Mutating an antibody Fv against CXCL10

The target is C-X-C motif chemokine 10 (CXCL10) from Macaca mulatta: IPLSRTVRCTCISISNQPVNPRSLEKLEIIPPSQFCPHVEIIATMKKKGEKRCLNPESKAIKNLLKAVSKERSKRSP

The starting Fv, with its heavy (HC) and light (LC) chains each numbered sequentially: VH: QVQLVQSGAEVKKPGSSVKVSCKASGGYSDFDYMHWVRQAPGQGLEWIGRIIPEFGITNYNQKFKGRATITADKSTSTAYMELSSLRSEDTAVYYCARPKMKSGASLKYWGQGTLVTVSS VL: QIQLTQSPSSLSASVGDRVTITCSASSSVSSIYWYQQKPGKAPKAWIYYASKLESGVPSRFSGSGSGTDYTLTISSLQPEDFATYYCQQQSSSSDTFGGGTKVEIK

All structures and binding outcomes here are computed predictions, not measurements.

The first trial puts valine in place of HC Pro99 and serine in place of HC Gly104, both in CDR-H3, and serine in place of LC Gln90 in CDR-L3. The proline has no steady target contact, while the glycine grazes target Pro32 and the glutamine target Pro31. Would you keep this variant or drop it?

Keep it; predicted binding improves, and it becomes the working design. The new residues add no contacts, but HC Met101 now rests against target Pro31 and Val39, perhaps because CDR-H3 settles differently. HC Ile57 leaves target Ile29, and LC Ser92 loses its hydrogen bond to target Glu28.

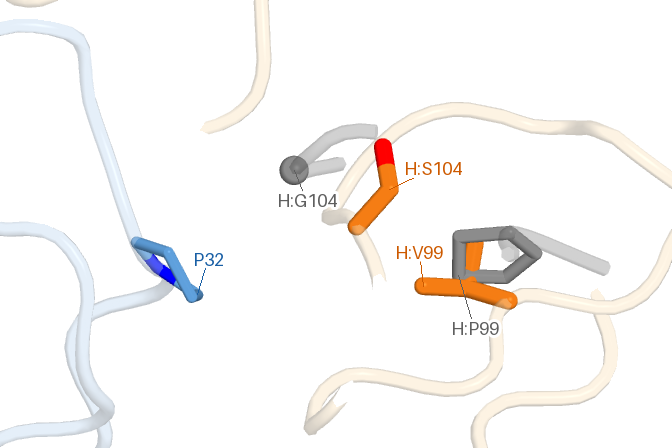
Serine in place of HC Gly104 and valine in place of HC Pro99, with target Pro32; old side chains are gray, new ones orange and target residues blue. The close-ups each come from a single predicted structure, whose polar contacts are dashed; the text goes by what most predictions agree on, which may be fewer bonds.

In CDR-L3, LC Ser90 brushes target Pro31 and LC Ser92 lies against target Ile30. With glycine in place of Ser90 and aspartate in place of Ser92, how does the binder compare with the working design?

It is predicted to bind worse and is dropped. The glycine makes no steady contact. The aspartate keeps target Ile30 but brings its negative charge against target Glu28, so repulsion or crowding may be responsible.

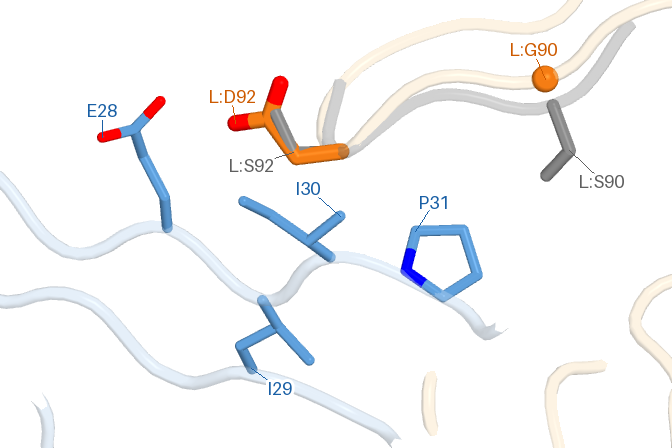
Aspartate in place of LC Ser92 and glycine in place of LC Ser90, with target Glu28 through Pro31.

LC Ser30 in CDR-L1 hydrogen-bonds through its backbone to target Gln34, LC Ser90 grazes target Pro31, and LC Ser93 has no steady partner. In which direction does binding move with asparagine in place of both Ser30 and Ser93, and threonine in place of Ser90?

Predicted binding stays about level, and the working design stands. LC Asn30 trades the hydrogen bond for packing against target Phe35, while HC Met101 loses target Pro32. Gains and losses may cancel.

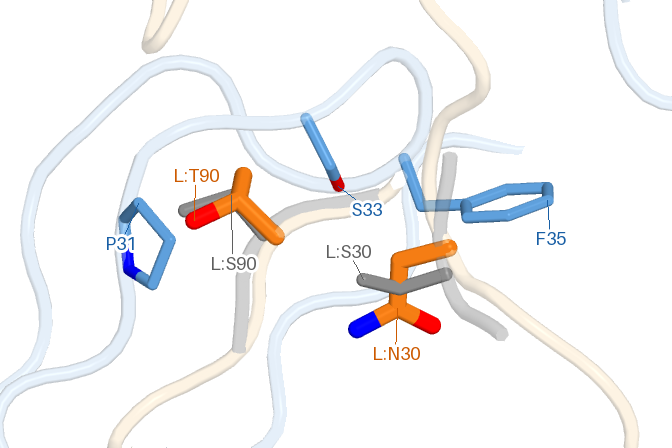
Asparagine in place of LC Ser30 and threonine in place of LC Ser90, with target Pro31, Ser33 and Phe35.

HC Asp30 in CDR-H1 forms a salt bridge with target Lys62. LC Lys52 has no steady contact, LC Ser91 skims target Pro31, and LC Ser92 meets target Ile30. How is recognition altered by glutamate in place of Asp30, isoleucine in place of Lys52, leucine in place of Ser91 and phenylalanine in place of Ser92?

Modelled recognition worsens greatly, so none is kept. The salt bridge survives, the isoleucine and leucine find no partner, and the phenylalanine presses against target Glu28 and Ile30. Bulk in CDR-L3 may fit poorly, though no mutation is tested alone.

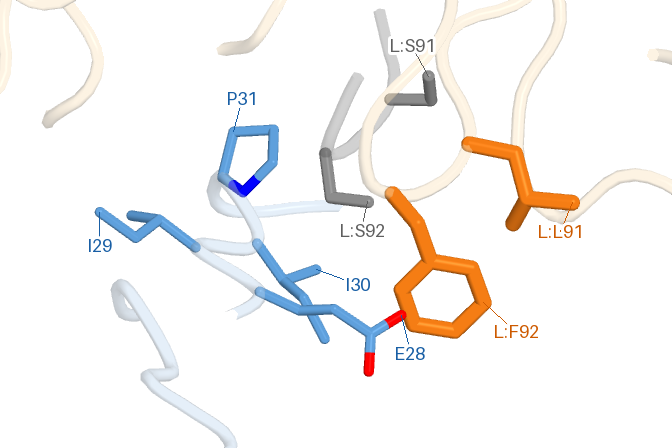
Phenylalanine in place of LC Ser92 and leucine in place of LC Ser91, with target Glu28 through Pro31.

HC Tyr33 in CDR-H1 lightly touches target Ile29, and the backbone of HC Gly56 in CDR-H2 hydrogen-bonds to Ser69 on the target's helix. Could you help me understand the effect of histidine in place of Tyr33 and asparagine in place of Gly56?

Predicted recognition suffers, and both are discarded. The histidine loses contact, while the asparagine keeps the backbone bond and adds another to target Ser69. Losing the tyrosine's larger ring or the glycine's flexibility may outweigh that bond.

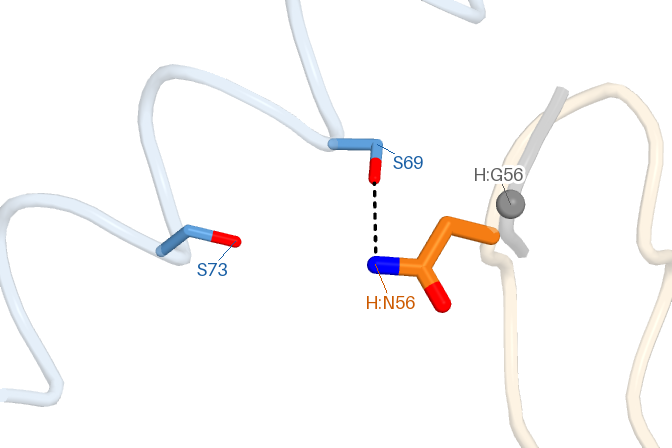
Asparagine in place of HC Gly56, with target Ser69 and Ser73.

The next trial puts leucine in place of HC Ile52, which grazes target Ile29, and alanine in place of HC Met101, which covers target Pro31, Pro32 and Val39. It adds asparagine in place of LC Ser30, bonded to target Gln34, and glycine in place of LC Ser90, which brushes target Pro31. Keep it or drop it?

Either way; computed binding hardly shifts, and the working design stays. The alanine gives up the methionine's contacts, but the leucine sits more firmly on target Ile29 and the asparagine adds target Phe35, which may compensate.

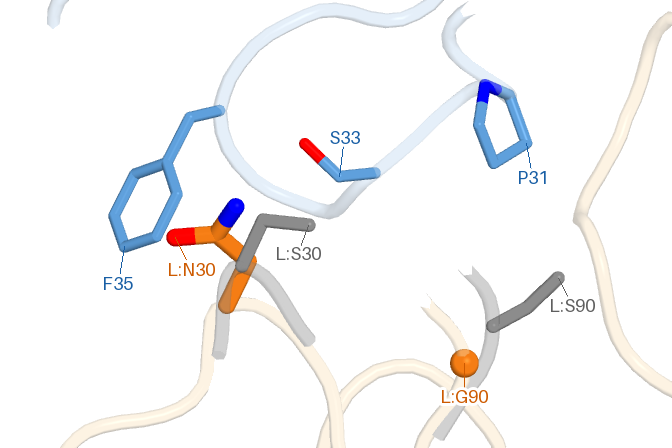
Asparagine in place of LC Ser30 and glycine in place of LC Ser90, with target Pro31, Ser33 and Phe35.

LC Ser31 touches target Ser33, and LC Tyr49 in CDR-L2 lies along the target loop from Pro32 to Gln34. With isoleucine in place of Ser31 and serine in place of Tyr49, how does the binder compare?

It is expected to bind worse than the working design and is set aside. The isoleucine keeps target Ser33, but the serine only just reaches target Gln34. The broad tyrosine ring probably covers this loop in a way a small side chain cannot.

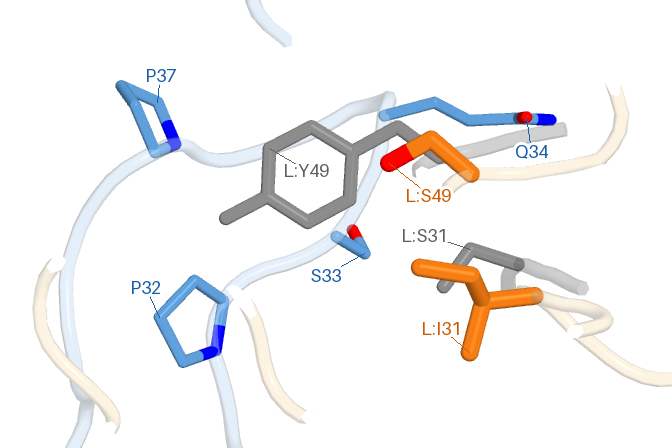
Isoleucine in place of LC Ser31 and serine in place of LC Tyr49, with target Pro32, Ser33 and Gln34.

HC Ile57 in CDR-H2 contacts target Leu65, and HC Met101 covers target Pro31, Pro32 and Val39. LC Ser30 bonds to target Gln34, and LC Ser90 skims target Pro31. Which way is binding pushed by phenylalanine in place of Ile57, leucine in place of Met101, asparagine in place of Ser30 and glutamine in place of Ser90?

Neither way appreciably, in the prediction, so nothing carries forward. The leucine preserves the methionine's contacts. The phenylalanine exchanges target Leu65 for Leu27 and Ile29, and its backbone bonds to target Ser69 as HC Gly56 lets go, apparently an even trade.

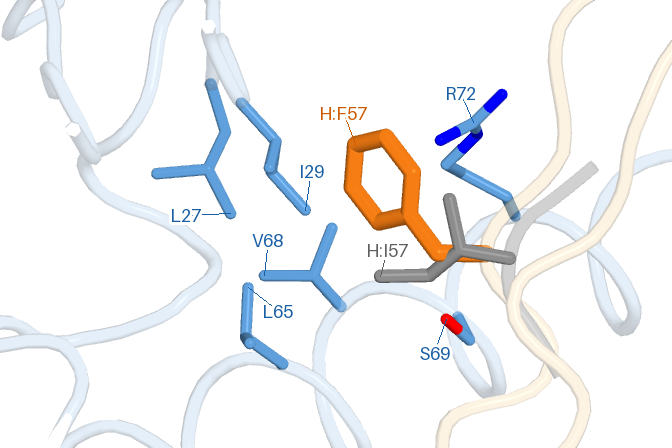
Phenylalanine in place of HC Ile57, with target Leu27, Ile29, Leu65 and Ser69.

HC Ile52 grazes target Ile29, and HC Ile57 rests on target Leu65. How does leucine in place of each alter recognition?

Predicted recognition improves, and this becomes the working design. HC Leu52 still only grazes its partner, but HC Leu57 spreads across target Leu65, Val68 and Ser69. Leucine branches farther from the backbone than isoleucine, which may suit this helix face, though the two mutations share the result.

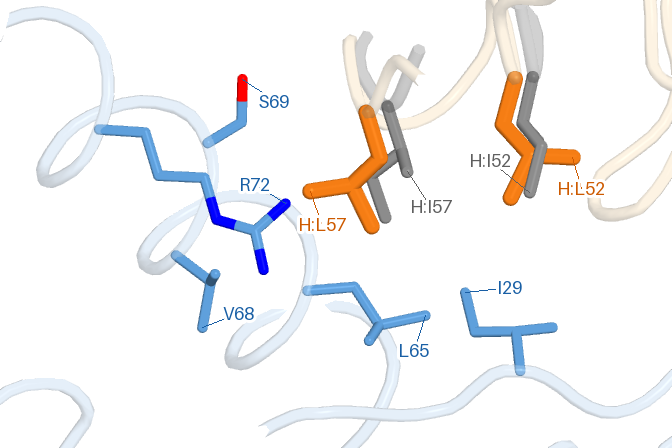
Leucine in place of both HC Ile57 and HC Ile52, with target Ile29, Leu65, Val68 and Ser69.

HC Tyr28, HC Ser106 and LC Ser94 have no lasting target contacts, while LC Ser30 bonds to target Gln34. Could you explain the effect of phenylalanine in place of Tyr28, glutamate in place of both Ser106 and Ser94, and asparagine in place of Ser30?

Modelled recognition improves slightly, and all four join the working design. The asparagine swaps its bond for contact with target Phe35, and HC Ala105 settles against target Pro31. The other three remain off the target, and the asparagine also appears in neutral trials, so the cause is unclear.

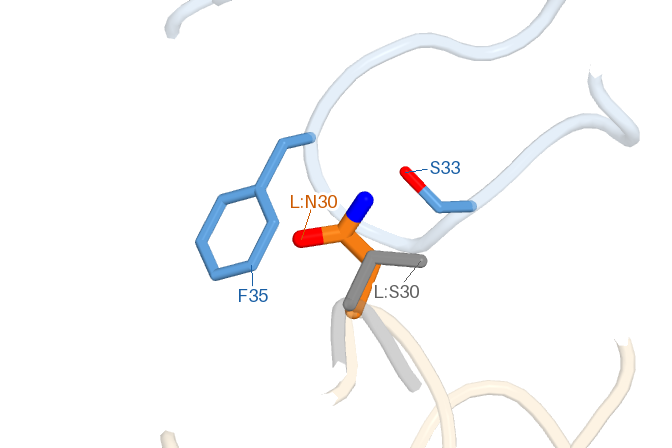
Asparagine in place of LC Ser30, with target Ser33 and Phe35.

HC Leu57 spans target Leu65, Val68 and Ser69, and HC Met101 meets target Pro31 and Val39. HC Ser103 brushes target Pro32, and LC Ser90 target Pro31. Would you keep isoleucine in place of Leu57, leucine in place of Met101, threonine in place of Ser103 and tyrosine in place of Ser90?

Drop them; predicted binding slips slightly. The tyrosine leans on target Pro31 and bonds to the backbone of target Ile29, but the isoleucine retains only target Leu65 and the leucine loses target Val39. Thinner hydrophobic packing may tip the balance.

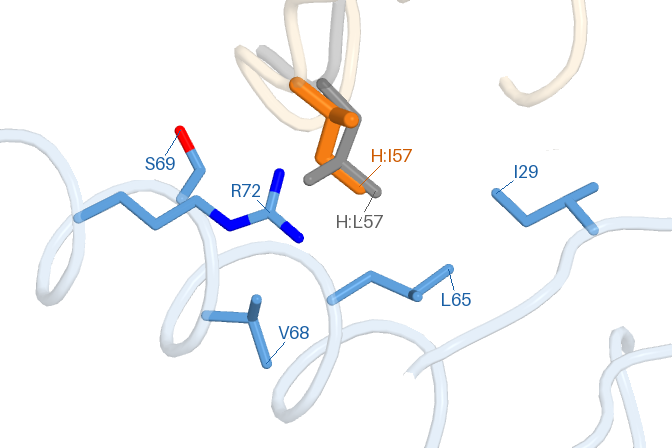
Isoleucine in place of HC Leu57, with target Leu65, Val68 and Ser69.

HC Leu57 lies along the target helix, and HC Lys102 in CDR-H3 forms a salt bridge with target Glu57. With phenylalanine in place of Leu57 and threonine in place of Lys102, how does the binder compare?

Its computed binding is worse, and the working design remains. The ring shifts to target Ile29 and Arg72, and the threonine merely brushes target Pro37. Losing the leucine's fit, the salt bridge or both could explain the decline.

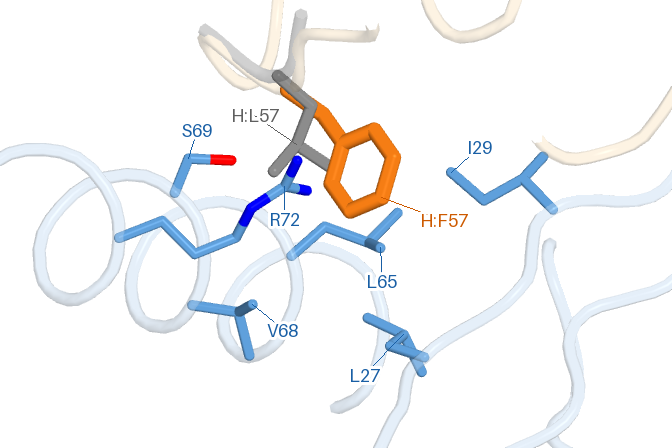
Phenylalanine in place of HC Leu57, with target Ile29, Leu65, Ser69 and Arg72.

Beside HC Leu57 on the target helix, HC Thr58 grazes target Arg72. HC Ser103 skims target Pro32, and LC Ser92 contacts target Ile30. Where does binding go with methionine in place of Leu57, tyrosine in place of both Thr58 and Ser103, and lysine in place of Ser92?

Downward, in the prediction, so the variant is dropped. The lysine pairs with target Glu28, but HC Lys102 loses its salt bridge and the tyrosines make only glancing contact. The methionine touches target Ile29 and Leu65 while leaving Val68 and Ser69, which may contribute.

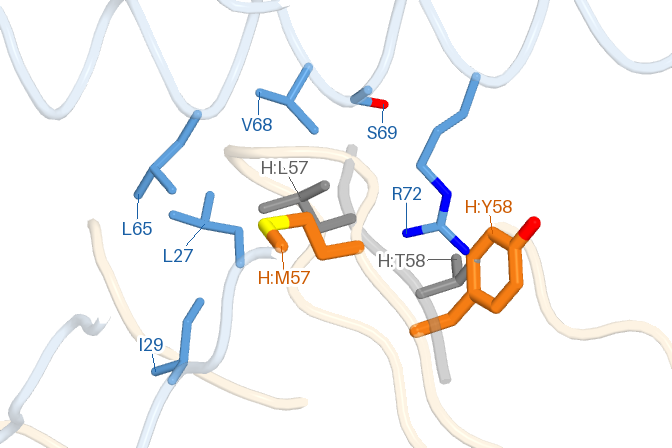
Methionine in place of HC Leu57 and tyrosine in place of HC Thr58, with target Ile29, Leu65, Val68 and Arg72.

HC Leu52 brushes target Ile29, while HC Phe55 in CDR-H2 nestles among target Lys62, Leu65 and Lys66, its backbone bonded to target Ser69. How do methionine in place of Leu52 and aspartate in place of Phe55 alter recognition?

Predicted recognition worsens greatly, and neither is kept. The binder can no longer be placed reliably on the target, so its contacts are unknown. Plausibly this site needs a ring against the leucine and the lysines' hydrocarbon stems, and a negative charge is no substitute.

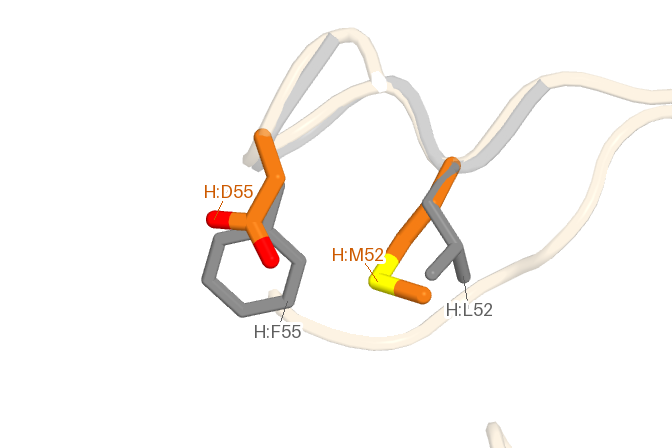
Aspartate in place of HC Phe55 and methionine in place of HC Leu52, with the old binder laid onto the new pose and no target residue near enough to draw.

The best design comes from the tenth trial and is predicted to bind far better than the start. It carries HC Phe28, Leu52, Leu57, Val99, Ser104 and Glu106, with LC Asn30, Ser90 and Glu94.

Its sequence is: VH: QVQLVQSGAEVKKPGSSVKVSCKASGGFSDFDYMHWVRQAPGQGLEWIGRILPEFGLTNYNQKFKGRATITADKSTSTAYMELSSLRSEDTAVYYCARVKMKSSAELKYWGQGTLVTVSS VL: QIQLTQSPSSLSASVGDRVTITCSASSSVNSIYWYQQKPGKAPKAWIYYASKLESGVPSRFSGSGSGTDYTLTISSLQPEDFATYYCQQSSSSEDTFGGGTKVEIK

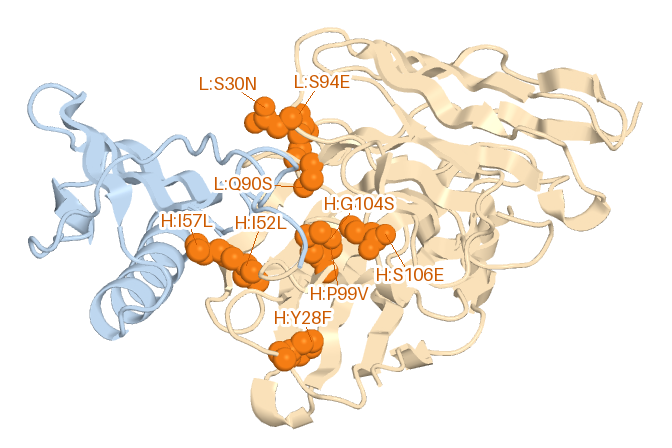
The final complex, with the target pale blue, the binder pale orange and side chains that differ from the start as orange spheres.

So what does this target want from a binder? The predictions favor hydrophobic cover around its helix: an aromatic ring at HC Phe55, leucine at HC position 57, and HC Phe31, never varied, against target Val39, Ile41, Pro56 and Leu65. Around this core, HC Asp30 and Glu54 pair with target Lys62 and Lys66, and HC Lys102 with target Glu57. On the target loop from Pro31 to Phe35, the predictions favor the ring of LC Tyr49, while HC position 101 and LC position 90 are more tolerant.

They disfavor variants that put a charge in place of HC Phe55, shrink LC Tyr49, or enlarge HC Gly56 or LC Ser92, although each of these comes with other mutations. An added hydrogen bond or salt bridge is no guarantee of better predicted binding.